# Reading an antibody interface on a Psychromonas DUF2799 protein

The target is a DUF2799 domain-containing protein from Psychromonas, or possibly one domain of it: MIKFYFILPFTLFLFACASTSSQTDTFIASSDWQALGTYDGSEGLPEKSQSTLQELSNRSNGGEVDYKKYQDSYLAAVTIYCKPTNANMLALLGKPYLHACDRFPNGLFFYQDYINALRNNSSR

The starting binder is an antibody Fv, made of heavy and light variable domains: VH: QVHLEESGGGLVKPGGSLRLSCVASGFTFSRSIMSWIRQAPGKGLEWLSYILSDGITTSNADSMKGRFTISRDNARSSLYLQVHSLRVEDTAVYYCARLSRDYDTGSVFFDHWGQGTLVTVSS VL: QSALTQPPSASGTPGQRVTISCSGSSSNIGSLQVHWYQQLPGTAPKLLIYSNNKRPSGVPDRFSGSRSGTSASLAISGLRSEDEADYYCAAHEIKINYLVFGTGTKVTVL

Here is the predicted structure of the unmutated complex.
């Protein structure tokens, strides 16, 4: 009765997982423009242009870009992101603010709330 | 109670310069967004600029580029407008104002104004 | 800088209702909120109405505002001699990303 030990190359999976691209690449590859818009807006990332989405699609599956789906979902998500209370939360969590709220009248106050919260966190 | 008091206006020749000041009290000036607005005699209101609490971040009307500079000194609760290369059409009352927002709608507006300081540009 | 259009004047007798229109476009009044400022003779402007129809503390309820389409309206009911002033609307303009004022309306009490 001889059992050979199987050495599983478990270490190769760890390095492969560390090199995996972003969730947004998955949305682009599946032409899920609504999910991409929701993700970008929820993360406070800048809105992508129609030409940027077309370039990303061309480099992936070449699928039809539905910019209206992207933009509508982005606007819905970024509107929530730009609620005044989130500026303080971003600063408390140490998250960067990328000026996604500049498109709104409240954008001046959102950015000011963010910088004031950073100053309060650093004043001791 | 909020108070804003402008100074530094006066009579100046075309091409001249002035430094307008606004001293604030009754609120935390160092956390405010402040603005300058002007009004030519017998004319309407014209927004000039905003400055955020950091004293660095500004927004300026196109008419002000290259000739006017907004600044603030939070330790002195003071807002400034440096005006250069003055023209006759710059004759106006200059107001400082505090910007405020409506949390419900996110809209922004001027909730308090100073009394204004008159700048007259005349040869 | 863009301006919102107002009639240059309006008038009424004491106790009457006076309305002031403010005409804009889809990039300002059509999408965003309208504010109103009162400027009594020889004084600085004062906030009268914000966010279409909200009154700051100390502004009497005879002042009211509304917004419809690309236009807004300020109404003064029960007109009094102390209401004789210039009235300015204001709104954020998306295209230039800052606040613009109306051309102004002088209200005269006869």
């Amino acid at each position: 009765m001889i059992k050979f030990y199987f050495i599983l190359p478990f270490t190769l999976f760890l390095f492969a997982c560390a090199s995996t691209s972003s969730q947004t690449d998955t949305f682009i590859a599946s032409s899920d423009w609504q999910a991409l818009g929701t993700y970008d807006g929820s993360e406070g990332l800048p809105e992508k242009s129609q030409s940027t989405l077309q370039e990303l699609s061309n480099r992936s599956n070449g699928g039809e870009v539905d910019y209206k789906k992207y933009q509508d979902s982005y606007l819905a998500a970024v509107t929530i992101y730009c609620k005044p209370t989130n500026a303080n939360m971003l600063a408390l969590l140490g998250k960067p603010y990328l000026h996604a709220c500049d498109r709104f009248p409240n954008g001046l106050f959102f950015y000011q709330d963010y910088i004031n919260a950073l100053r309060n966190n650093s004043s001791r | 109670q909020v108070h804003l008091e402008e100074s530094g206006g006066g009579l100046v020749k075309p091409g001249g310069s002035l430094r307008l000041s606004c001293v604030a009290s009754g609120f935390t000036f160092s956390r405010s967004i402040m603005s300058w607005i002007r009004q030519a005699p017998g004319k309407g209101l014209e927004w000039l600029s905003y400055i955020l609490s950091d004293g660095i971040t500004t927004s300026n009307a196109d008419s002000m580029k290259g000739r006017f500079t907004i600044s603030r000194d939070n330790a002195r609760s003071s807002l400034y407008l440096q005006v250069h290369s003055l023209r006759v059409e710059d004759t106006a009352v200059y107001y400082c104002a505090r910007l405020s927002r409506d949390y419900d709608t996110g809209s922004v507006f001027f909730d308090h104004w100073g009394q204004g300081t008159l700048v007259t540009v005349s040869s | 800088q863009s301006a919102l259009t107002q009639p240059p004047s309006a008038s009424g007798t004491p106790g009457q209702r006076v309305t002031i229109s403010c005409s804009g476009s889809s990039s300002n009044i059509g999408s965003l909120q309208v504010h109103w400022y009162q400027q009594l003779p020889g004084t600085a402007p004062k906030l009268l109405i914000y966010s279409n129809n909200k009154r700051p503390s100390g502004v009497p309820d005879r002042f009211s505002g509304s917004r419809s389409g690309t236009s807004a309206s300020l109404a003064i009911s029960g007109l009094r001699s102390e209401d004789e002033a210039d009235y300015y609307c204001a709104a954020h303009e998306i295209k230039i990303n800052y606040l613009v004022f109306g051309t102004g309306t002088k209200v005269t009490v006869l």

The site covers a target loop, Asp102 to Pro105, and the helical stretch after it. That stretch offers hydrophobic side chains at Leu108, Phe109, Tyr111 and Ile115, and polar ones at Asn106, Gln112, Asp113, Asn116 and Arg119. At the start, the heavy chain mostly faces the helix and the light chain meets the loop.

Every structure and binding effect here is predicted by computer, not measured. Numbering runs sequentially along each chain and follows no antibody scheme. Binder residues are labelled heavy or light, and all others belong to the target. Each mutant is built on the running best, which is initially the starting design.

## The heavy chain around Phe109 and Gln112

The first mutant combines two swaps, heavy isoleucine 33 to alanine and heavy leucine 99 to arginine. Heavy Ile33, in CDR-H1, rests against Leu108, Phe109 and Gln112, while heavy Leu99, in CDR-H3, meets Phe109. One would expect this mutant to bind far more weakly than the running best.

No reliable bound arrangement emerges, so there are no new contacts to read. Shrinking one hydrophobic side chain and putting a charge on another could spoil the fit around Phe109, but neither swap can be blamed alone. Both are dropped.

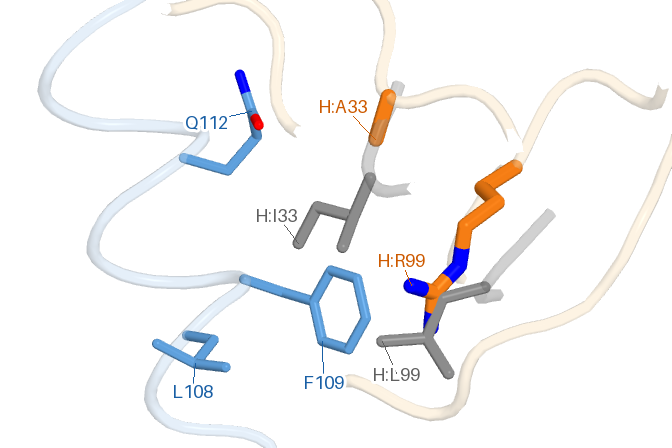
Heavy isoleucine 33 to alanine and heavy leucine 99 to arginine, with old side chains gray, new ones orange, and target Leu108, Phe109 and Gln112 blue. Dashes in these pictures mark polar contacts in a single prediction; a bond that most other predictions lack is treated as absent in the text.

The next swap is heavy leucine 99 to tyrosine, again replacing the leucine that touches Phe109. The computed binding call is essentially no change.

Heavy Tyr99 reaches Leu108 as well as Phe109. The position apparently has room for an aromatic ring, but a wider contact need not be a better one. The leucine stays.

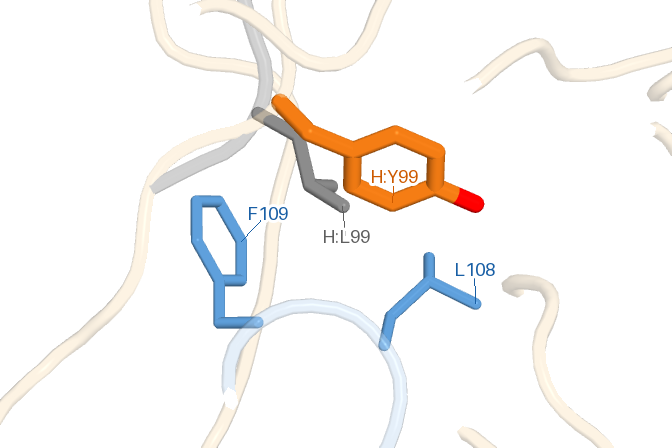
Heavy leucine 99 to tyrosine, with target Leu108 and Phe109.

Heavy serine 32 to tyrosine alters a CDR-H1 residue that only grazes Gln112. Modelled with the target, this mutant seems a weaker binder.

Its placement is too uncertain to give contacts. One possibility is that the large ring disturbs the loop next to heavy Ile33. The serine is kept.

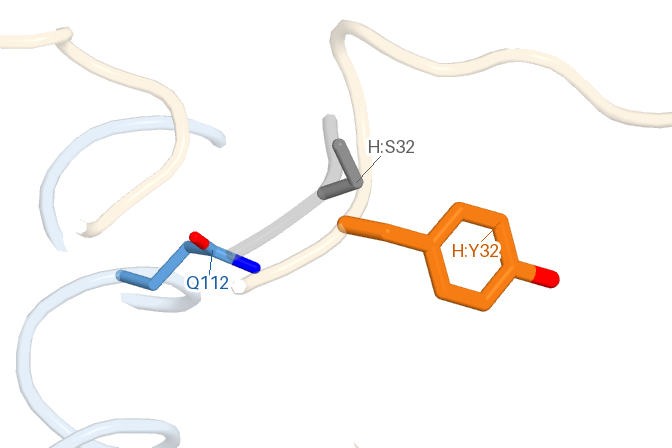
Heavy serine 32 to tyrosine, with target Gln112.

Heavy valine 108 to threonine changes a CDR-H3 residue lying against Pro105 and Phe109. When this swap enters the running best, predicted binding improves.

Heavy Thr108 keeps Phe109 but gives up Pro105. Over in CDR-H1, heavy Arg31 now leans on Asn116 and forms a backbone hydrogen bond to it, and heavy Ser32 gains a backbone hydrogen bond to Gln112. Threonine has nearly valine's shape, with a hydroxyl replacing a methyl, and may let the heavy chain settle better along the helix. The swap is carried forward.

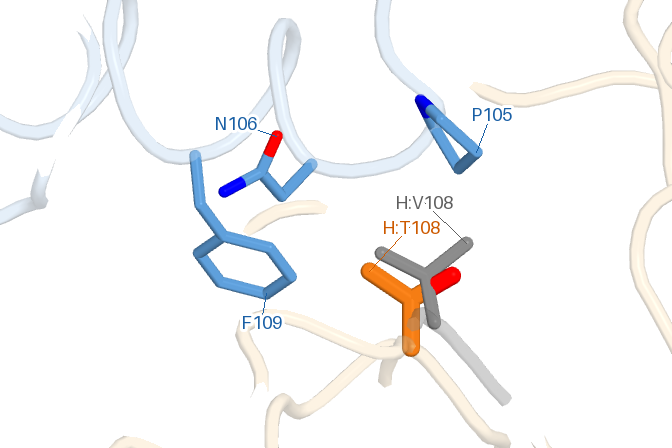
Heavy valine 108 to threonine, with target Pro105, Asn106 and Phe109.

## The target loop and the far end of the helix

Light leucine 32 to asparagine puts a polar amide in CDR-L1, where the leucine sits against Pro105. Set against the running best, the mutant is about equal in predicted binding.

Light Asn32 only brushes Pro105. Light Tyr98 picks up Leu108, while the newly gained backbone hydrogen bonds of heavy Arg31 and heavy Ser32 disappear. These changes may cancel, or the Pro105 contact may be worth little. The leucine remains.

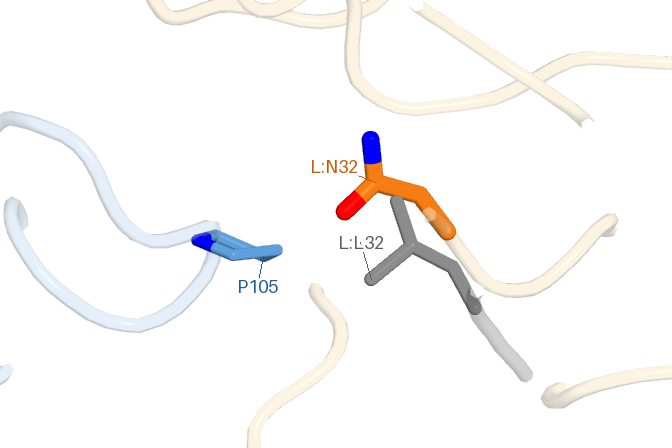
Light leucine 32 to asparagine, with target Pro105.

Light isoleucine 94 to leucine changes a CDR-L3 residue with no consistent hold on the target. Applied to the running best, the swap is predicted to favor binding.

Light Leu94 now lies against Phe104. The two amino acids are isomers, so the likely explanation is shape: branching farther from the backbone may bring the methyl groups within reach of the aromatic ring. This mutant becomes the running best.

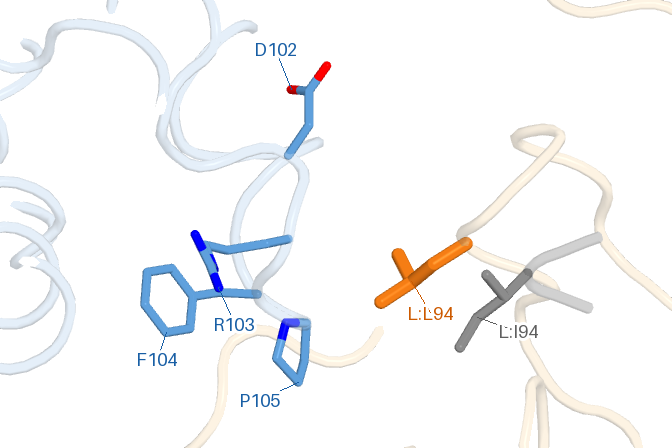
Light isoleucine 94 to leucine, with the old binder laid onto the new pose beside target Asp102, Arg103, Phe104 and Pro105.

The next mutant pairs heavy arginine 31 to asparagine with light asparagine 97 to lysine. Heavy Arg31 makes backbone hydrogen bonds to Gln112 and Asn116, rests on Asn116, and hydrogen-bonds to Asn120, with its positive charge near Arg119. Light Asn97, in CDR-L3, initially bonded to the backbone of Asp102 but by now has no stable contact. One would expect the mutant to bind more tightly than the running best.

Heavy Asn31 preserves the Gln112 and Asn116 contacts and hydrogen-bonds to Arg119 in place of Asn120. Light Lys97 forms a salt bridge with Asp102. Relieving repulsion at one end of the site and adding attraction at the other could both help, though their shares cannot be separated. Both swaps are carried forward.

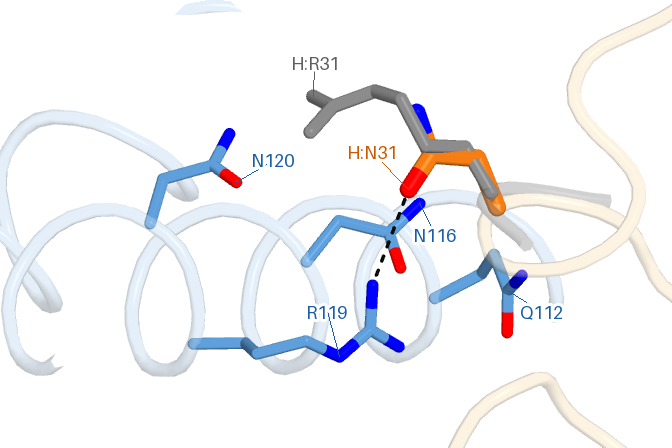
Heavy arginine 31 to asparagine, with target Gln112, Asn116, Arg119 and Asn120.

## Along CDR-H3

Heavy threonine 105 to glutamine lengthens a side chain that skims Pro105 and Asn106. The computed binding call is a loss.

Heavy Gln105 retains only a faint touch on Pro105. Elsewhere, heavy Tyr103 gains Pro84 and heavy Leu52 loses Ile115. The local contacts do not explain the result, which may be indirect. The threonine stays.

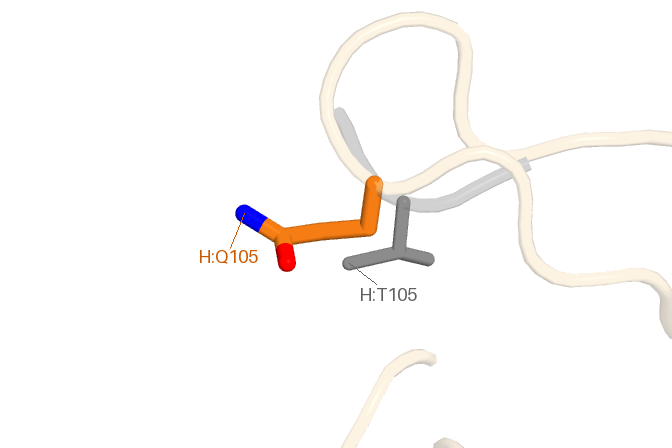
Heavy threonine 105 to glutamine, with no target residue near enough to draw.

Heavy aspartate 104 to glutamate extends an acidic residue that has no regular partner on the target. Modelled in the complex, the mutant seems no different as a binder.

Heavy Glu104 finds no partner either, although light His92 gains contact with Leu108. Keeping the same charge at an unengaged position probably changes little. The aspartate is retained.

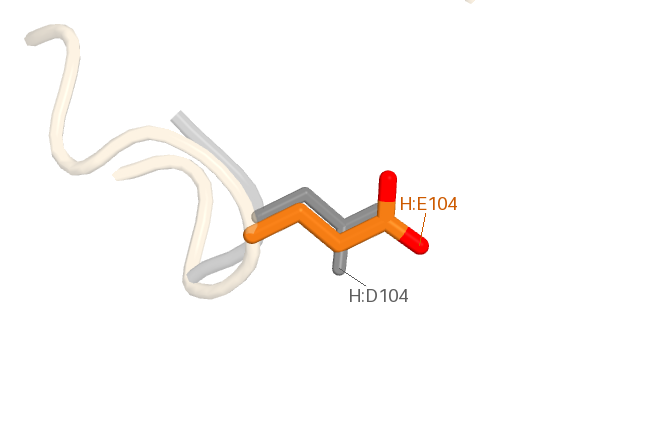
Heavy aspartate 104 to glutamate, with no target residue within drawing range.

Heavy arginine 101 to leucine comes together with heavy threonine 108 to isoleucine. Both old residues touch Phe109, and the arginine also forms a salt bridge with Asp113. When the pair is introduced, predicted binding declines sharply.

Heavy Leu101 meets Pro84, Asn106 and Phe109, and heavy Ile108 meets Pro105 and Phe109. Heavy Tyr103 gains Pro84 and light His92 gains Pro105. However, the salt bridges to Asp113 and Asp102 both vanish, and heavy Leu52 loses Leu108 and Ile115. The new packing apparently cannot repay those losses. Isoleucine also restores the contacts of the earlier valine, so either swap may contribute. Neither is kept.

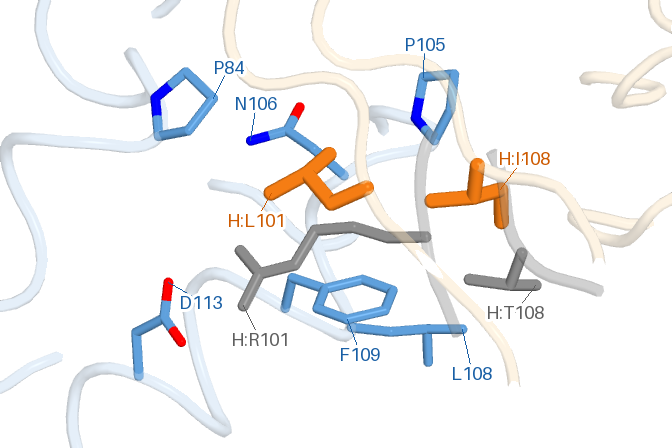
Heavy arginine 101 to leucine and heavy threonine 108 to isoleucine, with target Pro84, Pro105, Asn106, Leu108, Phe109 and Asp113.

## CDR-H2 and CDR-H1 against the helix

Heavy threonine 57 to leucine changes a CDR-H2 residue resting on Tyr111. Set against the running best, the mutant has inferior predicted binding.

Heavy Leu57 still rests on Tyr111, so the contacts offer no explanation. Threonine's smaller size or its hydroxyl may suit the spot better, and it stays.

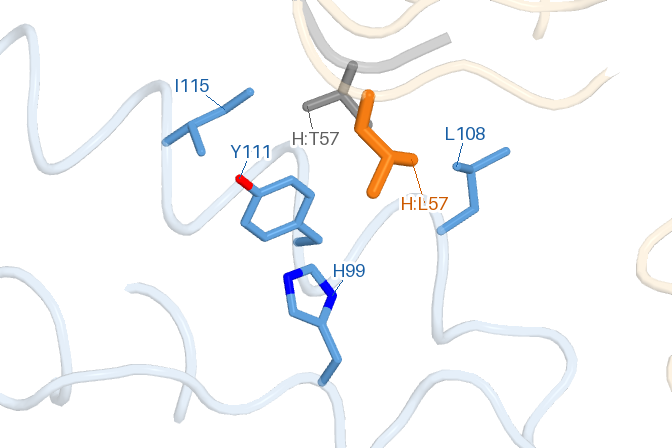
Heavy threonine 57 to leucine, with target His99, Leu108, Tyr111 and Ile115.

Heavy leucine 52 to serine replaces a CDR-H2 side chain in contact with Leu108, Tyr111, Gln112 and Ile115. Applied to the running best, the swap strongly disfavors modelled binding.

Heavy Ser52 scarcely reaches Leu108, and the antibody shifts on the target. Heavy Thr57 gains Leu108, while heavy Arg101 gains Pro84 and a hydrogen bond to Asn106. Meanwhile heavy Ser30 loses its backbone hydrogen bond to Arg119, and heavy Asn31 lets go of Asn116. A small polar residue probably cannot cover this largely hydrophobic patch, leaving the neighboring loops less well anchored. The leucine is kept.

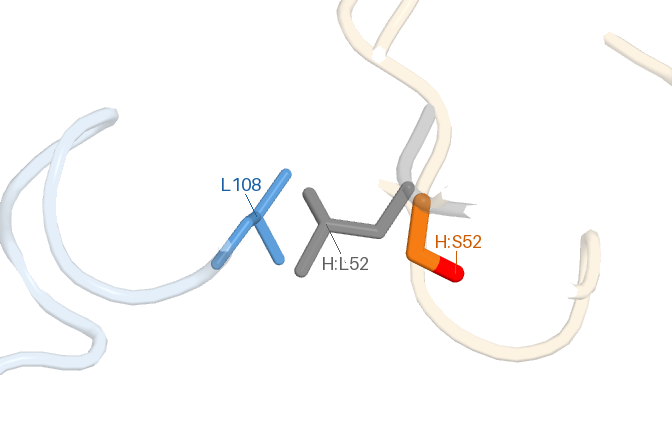
Heavy leucine 52 to serine, with the old binder laid onto the new pose beside target Leu108.

Heavy asparagine 31 to leucine returns to CDR-H1, where the asparagine engages Gln112 and Asn116 and hydrogen-bonds to Arg119. One would expect this mutant to bind more weakly than the running best.

Heavy Leu31 keeps the backbone hydrogen bonds and the packing against Asn116, but loses the bond to Arg119. Leucine is similar in size and lacks the amide, which suggests that a neutral hydrogen-bond acceptor is useful here. That reading also fits the earlier replacement of arginine. The asparagine remains.

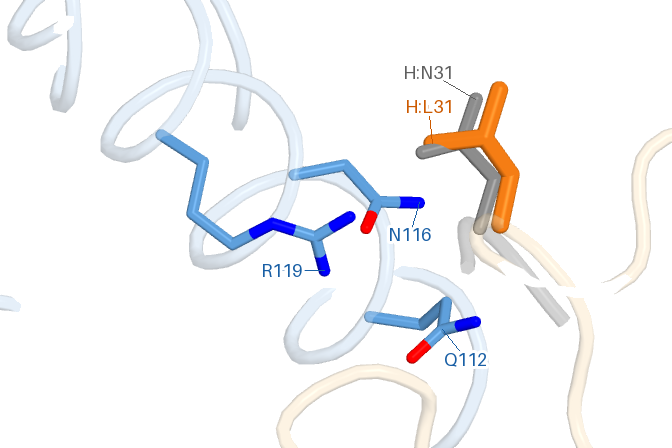
Heavy asparagine 31 to leucine, with target Gln112, Asn116 and Arg119.

Heavy serine 53 to tyrosine alters a CDR-H2 residue that hydrogen-bonds to Gln112, Asn116 and Arg119, with a further backbone bond to Gln112. The computed binding call is a large loss.

Heavy Tyr53 keeps the backbone bond and lies against Gln112, but the side-chain hydrogen bonds are gone. Heavy Ser30 loses its bond to Arg119 and heavy Asn31 loses Asn116, although light His92 gains Pro105. Both amino acids carry a hydroxyl, but tyrosine probably holds it too far out to serve the same partners. The serine stays.

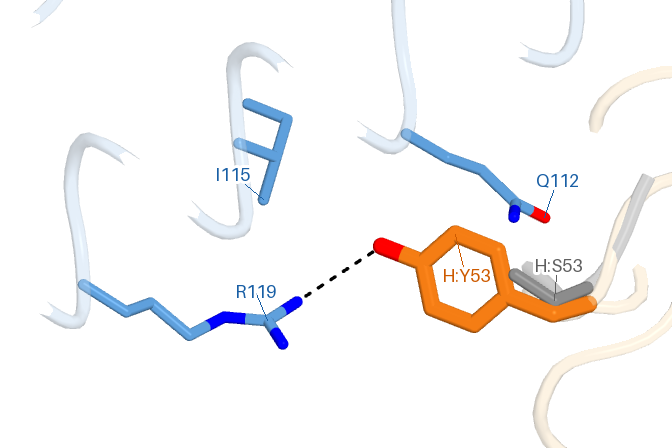
Heavy serine 53 to tyrosine, with the old binder laid onto the new pose beside target Gln112, Ile115 and Arg119.

## CDR-L1 beside Pro105

Light leucine 32 to phenylalanine places a ring where the leucine touches Pro105. Modelled with the target, this mutant seems a weaker binder.

Light Phe32 still meets Pro105, but light Lys97 loses its salt bridge with Asp102. Since asparagine is tolerated here, the likely difficulty is extra bulk unsettling the light chain's fit. The swap is dropped.

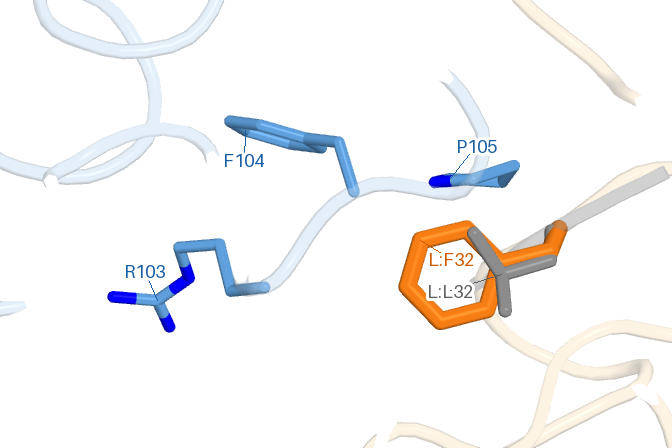
Light leucine 32 to phenylalanine, with the old binder laid onto the new pose beside target Arg103, Phe104 and Pro105.

## The whole interface

The overall best design carries heavy arginine 31 to asparagine, heavy valine 108 to threonine, light isoleucine 94 to leucine and light asparagine 97 to lysine. It is predicted to bind far better than the start, and its interface is modelled with confidence.

Its sequence is: VH: QVHLEESGGGLVKPGGSLRLSCVASGFTFSNSIMSWIRQAPGKGLEWLSYILSDGITTSNADSMKGRFTISRDNARSSLYLQVHSLRVEDTAVYYCARLSRDYDTGSTFFDHWGQGTLVTVSS VL: QSALTQPPSASGTPGQRVTISCSGSSSNIGSLQVHWYQQLPGTAPKLLIYSNNKRPSGVPDRFSGSRSGTSASLAISGLRSEDEADYYCAAHELKIKYLVFGTGTKVTVL

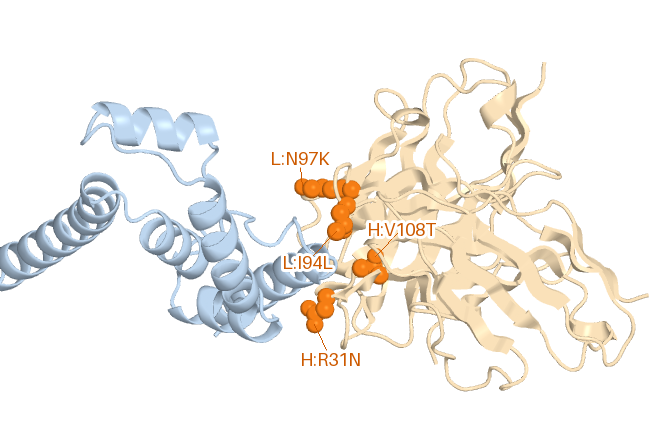
The whole final complex, with the target pale blue, the binder pale orange, and side chains that differ from the start as orange spheres.

The predictions favor a binder that covers the helix's hydrophobic face and supplies polar partners beside it. The clearest single-swap evidence supports a substantial hydrophobic side chain at heavy Leu52 and a small hydrogen-bonding one at heavy Ser53. Around Phe109, the favored arrangement has heavy Ile33, leucine or tyrosine at heavy position 99, and a compact heavy Thr108. On the target loop, light Leu94 provides hydrophobic contact with Phe104 and Pro105.

The predictions also favor a neutral heavy Asn31 beside Arg119, with positive heavy Arg101 and light Lys97 facing Asp113 and Asp102 respectively, though the evidence for both salt bridges comes from paired swaps. They argue against bulky rings at heavy positions 32 and 53 or light position 32, against leucine for heavy Thr57 or glutamine for heavy Thr105, and against shrinking heavy Leu52 to serine or trading well-placed polar contacts for more hydrophobic surface.